The binder covered a patch of loops and short strand segments on bacterial 2-C-methyl-D-erythritol 2,4-cyclodiphosphate synthase, an enzyme of isoprenoid precursor synthesis. The patch mixed nonpolar side chains with charged ones. All structures and effects on binding described here came from a prediction model, and none was measured.

Target sequence: MTHRVGIGYDIHRLEAGDGVVIAGVRVSCPYRVIAHSDGDVVLHALCDALLGAVAAGDLGEHFPDTDAAHRGRDSREFVRAVLALPALAPWRLANLDVNIIAQAPRLAAHKPAMRAALAELFSLPLDCIGLKARTNEGCDAVGEMRALQAQAVVLLERRSPEVRKSGSPEVR

Starting binder, a 71-residue minibinder: GLKGKNYEKSSKEELLEVLRILHKRLKEAGAPEFDIRSAAAQIKYLRGAGPAEEEEAMHIVILFIRRILRI

Predicted structure:
Amino acid sequence: MTHRVGIGYDIHRLEAGDGVVIAGVRVSCPYRVIAHSDGDVVLHALCDALLGAVAAGDLGEHFPDTDAAHRGRDSREFVRAVLALPALAPWRLANLDVNIIAQAPRLAAHKPAMRAALAELFSLPLDCIGLKARTNEGCDAVGEMRALQAQAVVLLERRSPEVRKSGSPEVR
Amino acid sequence: GLKGKNYEKSSKEELLEVLRILHKRLKEAGAPEFDIRSAAAQIKYLRGAGPAEEEEAMHIVILFIRRILRI
């Protein structure tokens, strides 16, 4: 198998506060995320997508909520830890695509910074970073501004074996 | 009343006054602490918005007001 697809989903409750972190970018607004970490739904969904692509379980299995060492942690630490797993070593990330579902705050002005943050964190060119934001049309908890959610898809590509050149005696 | 108001045409000051009324009503009605704290956070957020942030802050506040009033 030369390619693998992973899907991730995350949702966090909102409460009164002064900002949220989404895709590595802090956005000022009258909310905060209820979470043990910084509650970045995009990075959490991407972690689950990576783990799913290699059938390595989910983020909660790797970083249980009961571990007090994770309180207030930057979600980029979870991404780096997941990317460093032996199960991912044979694979390179080819591209990722993200839906952010949030009734507020509006995210259009933040998308360039979010895409730049994801490109840096995942070592991808910008044209391999899909990022879309939408409301939930006023429906359900997300539409009532009581939650934020994200969906993520990743494509992994098996790292190419070294190609033996003509005339070389070496084993391929 | 408040349900008939055109919030898209309201000023920052008008929205702040509506928020203060709603905050008081939520407390008097014994509404969930979540809604009471949210109303206070909306007031703080809108009051602190500078000119560059004002349109977004008013947008968020109007969404909150409509949710509380069920309109």

Two binder helices faced the target. On helix 2, Phe34 lay against target Leu14, Glu15 and Arg146, Ala41 against Ala16, and Gln42 against Pro30. Tyr45 covered target Ser28, Cys29 and Pro30 and hydrogen-bonded to the Ser28 backbone. On helix 3, Glu55, Glu56 and His59 surrounded target Arg106, while Ile60 rested on Pro30, Tyr31 and Pro105. Further along, binder Leu63 met target Met145, and binder Arg67 met Glu144. Each step was made from the best design so far and compared with it.

With Y45Q/L63Q/F64S/R67K, the binder was predicted to bind the target far worse. The model could not place this variant reliably, so its new contacts were unknown. Three hydrophobic side chains had turned polar, including binder Tyr45 over target Pro30 and Leu63 on Met145. Losing so much nonpolar surface was a plausible cause, though no single edit could be blamed.

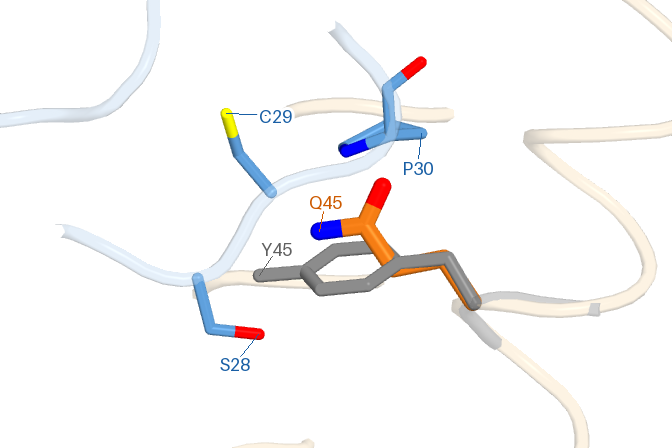
Y45Q laid onto the earlier design's pose near target Ser28, Cys29 and Pro30, with the old side chain gray, the new one orange and the target's residues blue. Dashes in these pictures mark polar contacts in a single prediction; some don't hold up in repeat predictions, and the text doesn't count them.

In silico, Y45F/H59P lowered affinity for the target. Again no dependable binding mode emerged. Phenylalanine kept the ring at binder position 45 but lacked the hydroxyl for bonding to the target Ser28 backbone. Proline replaced a histidine that lay on target Arg106 and, having no backbone NH, may have distorted helix 3. Either edit could have been responsible.

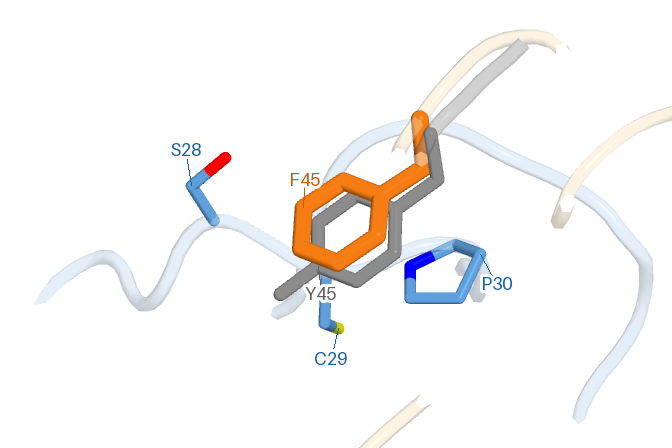
Y45F beside target Ser28, Cys29 and Pro30.

When S38M was applied, predicted binding went up sharply. Binder Ser38, on helix 2, had only grazed target Ala16, whereas methionine lay across Glu15, Ala16 and Tyr31. Binder Phe34 gave up its contact with Glu15. The longer, nonpolar side chain probably filled space that serine had left empty, and this variant became the best design so far.

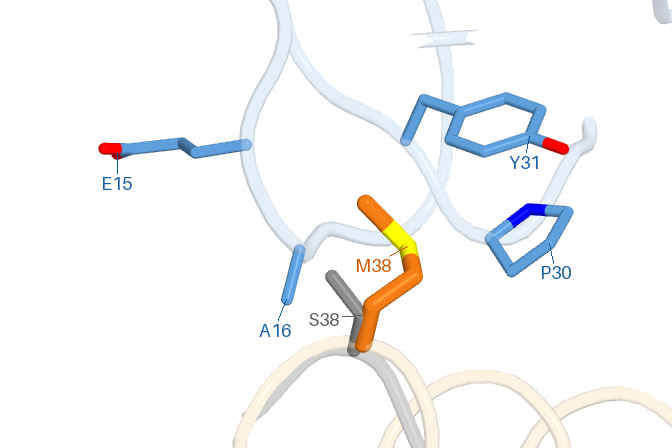
S38M with target Glu15, Ala16, Pro30 and Tyr31.

For Y45A/E55R/E56D/F64R, the model expected binding to fall steeply. It found no pose it could trust. Alanine removed the ring that covered target Ser28 to Pro30, and binder Arg55 put a positive charge where glutamate had paired with target Arg106. Binder Arg64 added another near target Met145 and Arg146. Lost packing and charge repulsion may both have contributed, and the edits were dropped.

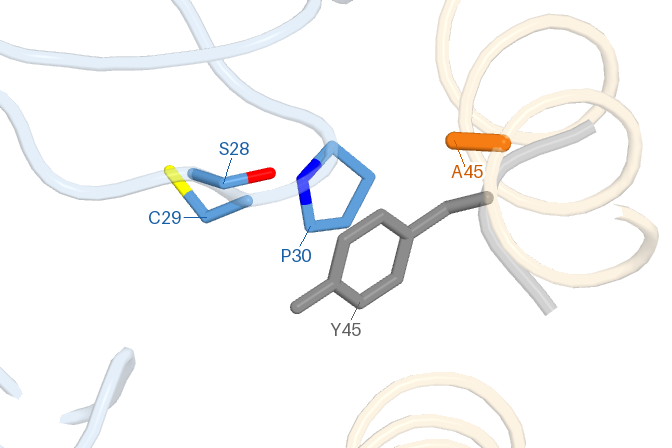
Y45A laid onto the earlier design's pose, with target Ser28, Cys29 and Pro30.

With F34I/E56L/F64Y/R67Q, the binder was expected to bind far worse. Its position on the target was too uncertain for contacts to be read. Binder Glu56 had formed a salt bridge with target Arg106 and a hydrogen bond to its backbone, and a leucine side chain could make neither. That was one likely cost, but the residues facing target Glu144, Met145 and Arg146 had changed too.

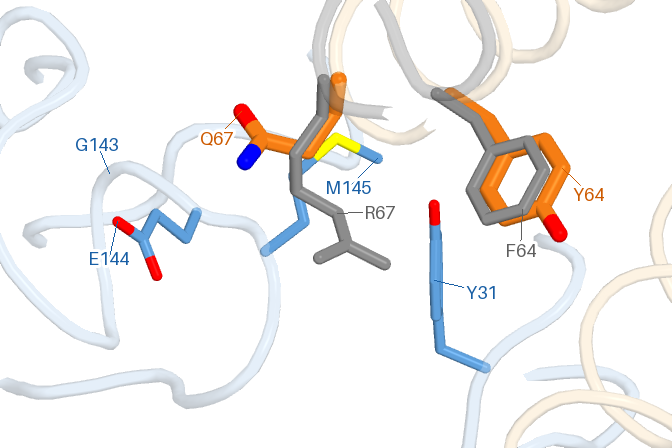
R67Q and F64Y near target Tyr31, Gly143, Glu144 and Met145.

In silico, R37E/M38L/Q42T/R66K reduced affinity. Binder Leu38 sat on target Pro30 and Tyr31, leaving Glu15 and Ala16, which methionine had covered, and binder Phe34 regained Glu15. Binder Thr42 only brushed target Pro30, where glutamine had packed against it. Positions 37 and 66 had little or no target contact before or after, so the loss probably came from the altered fit at 38, 42 or both. The S38M design stayed the best so far.

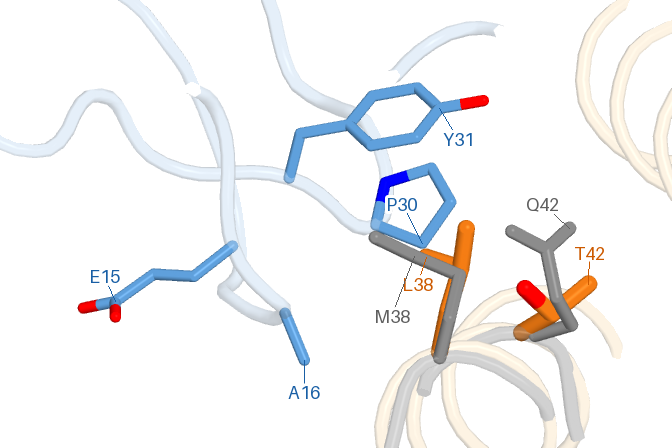
M38L and Q42T with target Glu15, Ala16, Pro30 and Tyr31.

When F34G/R67V was applied, computed binding went up. Glycine gave up the contact that binder Phe34 had made with target Arg146. Binder Val67 still lay on target Glu144 and Met145, but without arginine's hydrogen bond to the Glu144 backbone or its positive charge close to Arg146. Relief of that repulsion may have outweighed the lost contacts, although the two edits were not tested apart. Both were carried forward.

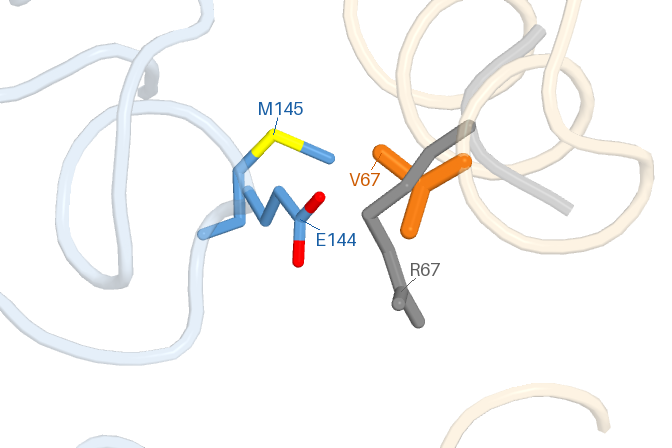
R67V against target Glu144 and Met145.

For L22I/K24R/I60T/F64E, the model expected binding to rise a great deal. Binder Phe64 had hardly reached target Met145, whereas Glu64 packed against it, hydrogen-bonded to Tyr31 and formed a salt bridge with Arg146. Binder Thr60 kept target Pro30 and Tyr31 and traded Pro105 for Ala104. Positions 22 and 24, on helix 1, stayed clear of the target.

Glu64 was the likeliest source of the gain, since its carboxylate suited both a tyrosine hydroxyl and an arginine, but it was not isolated. The predicted improvement came even though binder Tyr45 lost its hydrogen bond to target Ser28. All four edits entered the best design so far.

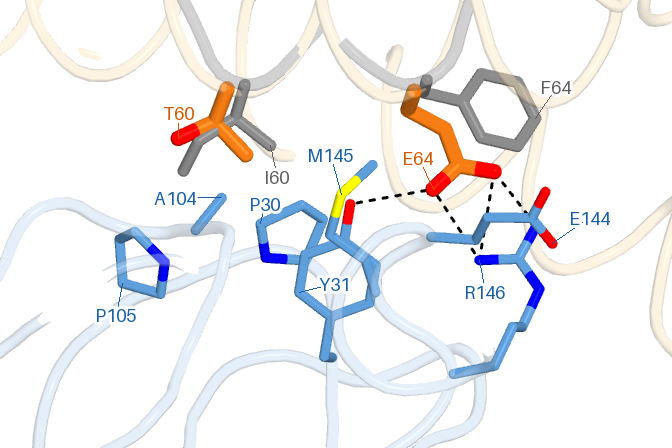
I60T and F64E among target Pro30, Tyr31, Ala104, Pro105, Glu144, Met145 and Arg146.

With M38F/H59F, the binder was predicted to bind far worse. Binder Phe38 kept methionine's partners and added target Arg146, and binder Phe59 lay on Arg106 as histidine had. Binder Ala41 gained target Pro30, while Glu64 came off Met145. These contacts did not explain so large a drop. A rigid ring at 38 may have crowded the area around Glu64, or position 59 may have needed histidine's polarity.

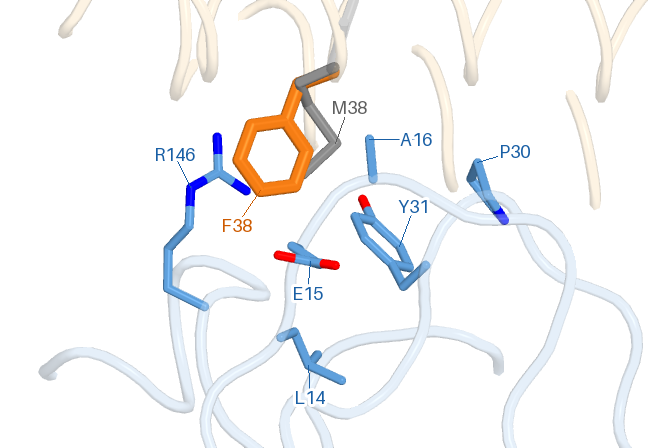
M38F with target Leu14, Glu15, Ala16, Pro30, Tyr31 and Arg146.

In silico, M38S/H59F/E64F/V67R lowered affinity greatly. Three of these edits restored starting residues. Binder Ser38 again only skimmed target Ala16, Phe64 lost the bonds to Tyr31 and Arg146, and Arg67 lay on Glu144 and Met145. Binder Phe59 stayed on target Arg106, but Thr60 slipped off Tyr31 and Ala104. A new hydrogen bond from binder Gln42 to target Tyr31 evidently did not compensate. The result fitted the earlier gains at 38, 64 and 67 without separating them.

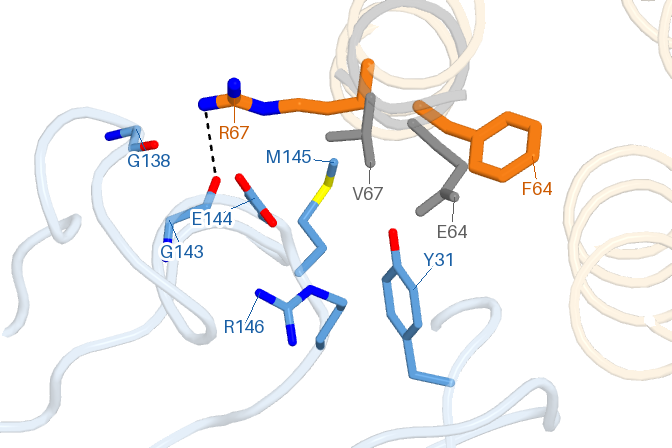
V67R and E64F near target Tyr31, Glu144, Met145 and Arg146.

When T60Y was applied, predicted binding went down. Binder Tyr60 left target Tyr31, reached Pro105 and hydrogen-bonded to the Arg106 backbone. Binder Gln42 and Tyr45 also gained hydrogen bonds, to target Tyr31 and Ser28 respectively. However, binder Glu56 lost both its salt bridge and its backbone bond with Arg106. The large ring seemed to have displaced a charge pair worth more than the new bonds, and Thr60 was retained.

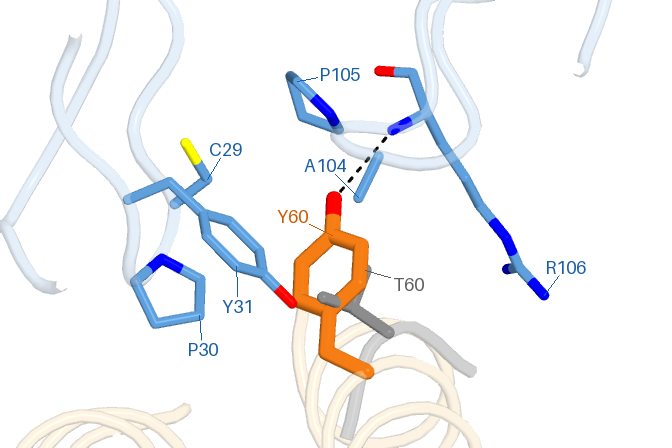
T60Y with target Pro30, Tyr31, Ala104, Pro105 and Arg106.

For T60V, the model expected binding to hold. Valine has nearly the shape of threonine, with a methyl in place of the hydroxyl. It kept target Pro30, Tyr31 and Ala104 and added Pro105. This suggested that compact size mattered more than polarity at binder position 60. With no clear gain, the edit was not adopted.

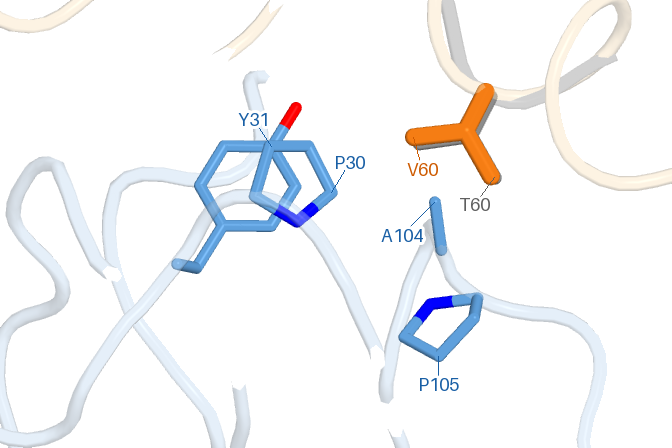
T60V among target Pro30, Tyr31, Ala104 and Pro105.

With E55D, the binder was predicted to bind about equally well. The shorter aspartate lost the salt bridge to target Arg106 and made only glancing contact. That bridge therefore appeared dispensable, perhaps because binder Glu56 already paired with the same arginine. Glu55 stayed in the best design so far.

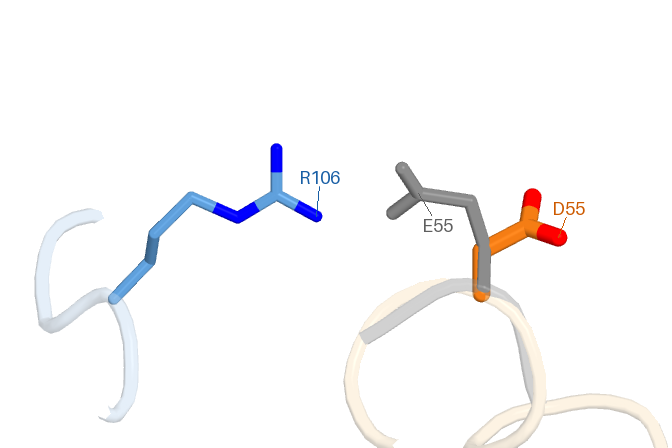
E55D beside target Arg106.

In silico, M38A/H59W/T60I/E64F cut affinity severely. Binder Ala38 scarcely reached target Ala16, and Phe64 again lacked the polar bonds to Tyr31 and Arg146. There were additions as well: binder Trp59 reached target Ala104, Ile60 reached Pro105, and Gln42 hydrogen-bonded to Tyr31. Extra packing around the Ala104 loop apparently could not make up for the losses at 38 and 64.

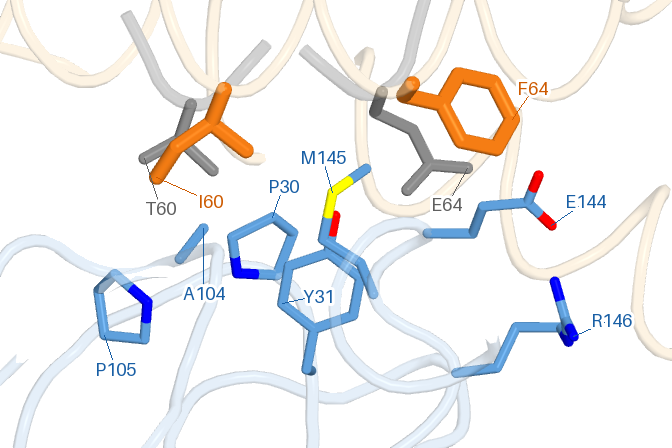
T60I and E64F with target Pro30, Tyr31, Ala104, Pro105, Met145 and Arg146.

When E56D was applied, computed binding stayed essentially flat. Binder Asp56 kept the packing and salt bridge with target Arg106 but lost the hydrogen bond to its backbone, and binder Ala41 picked up Pro30. Set beside T60Y, where both polar interactions had gone, this pointed to the charge pair as the more useful one. Glu56 was kept.

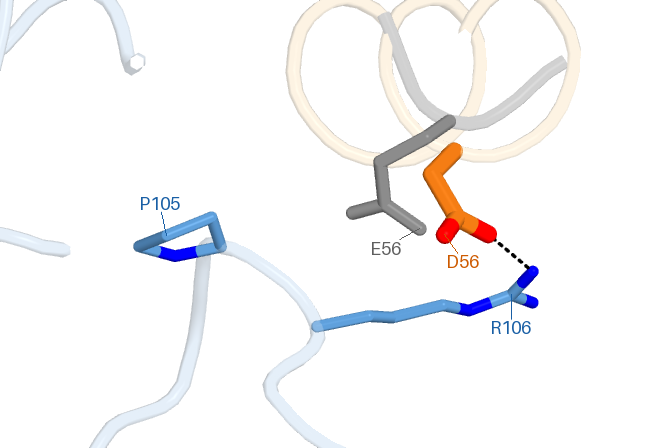
E56D next to target Pro105 and Arg106.

For M38I, the model expected binding to remain about the same. Binder Ile38 held on to target Ala16 and reached Arg146, but gave up Glu15 and Tyr31. Binder Thr60 also left Tyr31, and Ala41 gained Pro30. Position 38 thus seemed to need moderate nonpolar bulk over Ala16 more than methionine's exact contacts. The best design so far kept Met38.

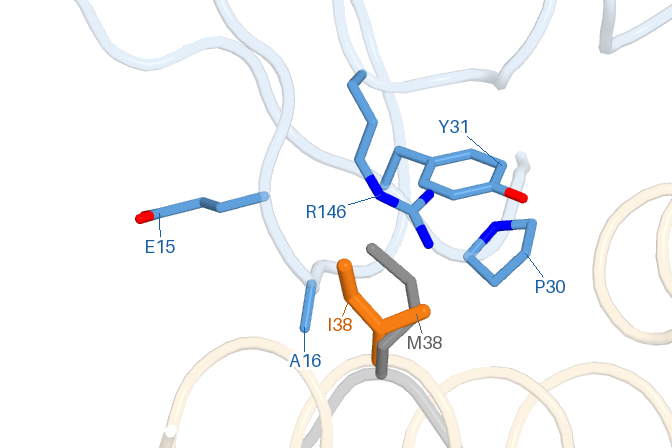
M38I with target Glu15, Ala16, Pro30, Tyr31 and Arg146.

With Q42F, the binder was predicted to bind worse. Binder Phe42 lay on target Tyr31 as well as Pro30, and binder Ala41 and Glu56 gained contacts with Pro30 and Pro105 respectively. At the same time, binder Met38 and Thr60 both lost Tyr31, and Glu64 lost its hydrogen bond to it. The new ring appeared to have taken Tyr31 away from better partners, and the edit was discarded.

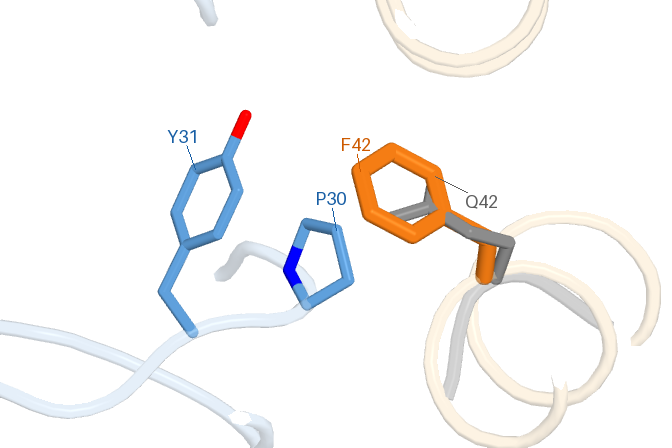
Q42F against target Pro30 and Tyr31.

In silico, R37V left affinity about unchanged. Arginine and valine alike made only marginal contact with target Ala16, so the charge and length of binder position 37 seemed to matter little. The edit was not carried forward.

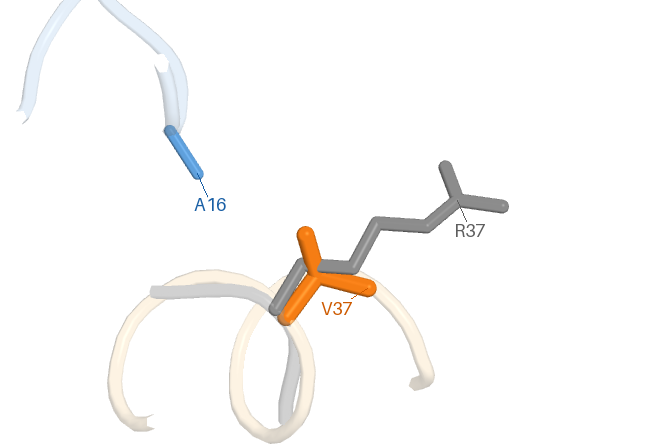
R37V near target Ala16.

The best design overall was the one reached with L22I/K24R/I60T/F64E, which also carried S38M and F34G/R67V. It was predicted to bind far better than the starting binder, with a confidently modelled interface.

Final binder: GLKGKNYEKSSKEELLEVLRIIHRRLKEAGAPEGDIRMAAAQIKYLRGAGPAEEEEAMHTVILEIRVILRI

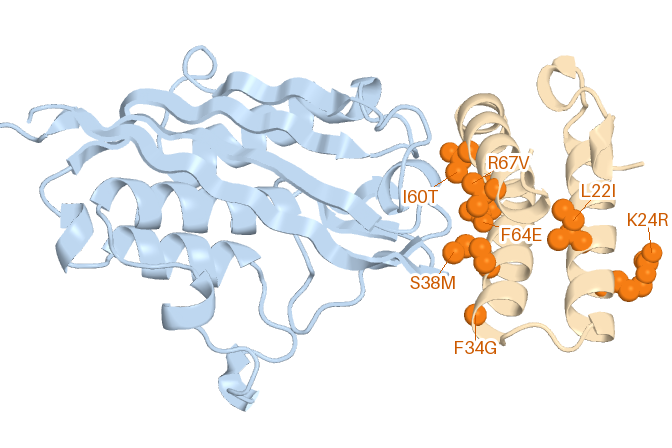
The whole final complex, with the target pale blue, the binder pale orange and the side chains that differ from the start as orange spheres.

On this target, the predictions favored a binder that surrounded Pro30 and Tyr31 without crowding them and offered acidic side chains to Arg106 and Arg146. The clearest preference was for a medium-sized nonpolar residue, methionine or isoleucine, at binder position 38 over target Ala16. Position 60 suited a compact threonine or valine, and position 42 did well with glutamine against target Pro30. On the evidence of combined edits, the model also favored glutamate at 64 between target Tyr31 and Arg146, and a small neutral residue at 67. Position 56 took either acid opposite target Arg106, while 55 tolerated shortening and 37 accepted valine. Binder Tyr45, His59 and Leu63 were best left in place, though they had only been changed alongside other residues.

The predictions argued against aromatic rings at binder positions 42 and 60, very small residues at 38, and probably positive charge near the target's arginines. Added contacts did not help predicted binding when they came at the cost of the existing interactions with target Tyr31 or Arg106.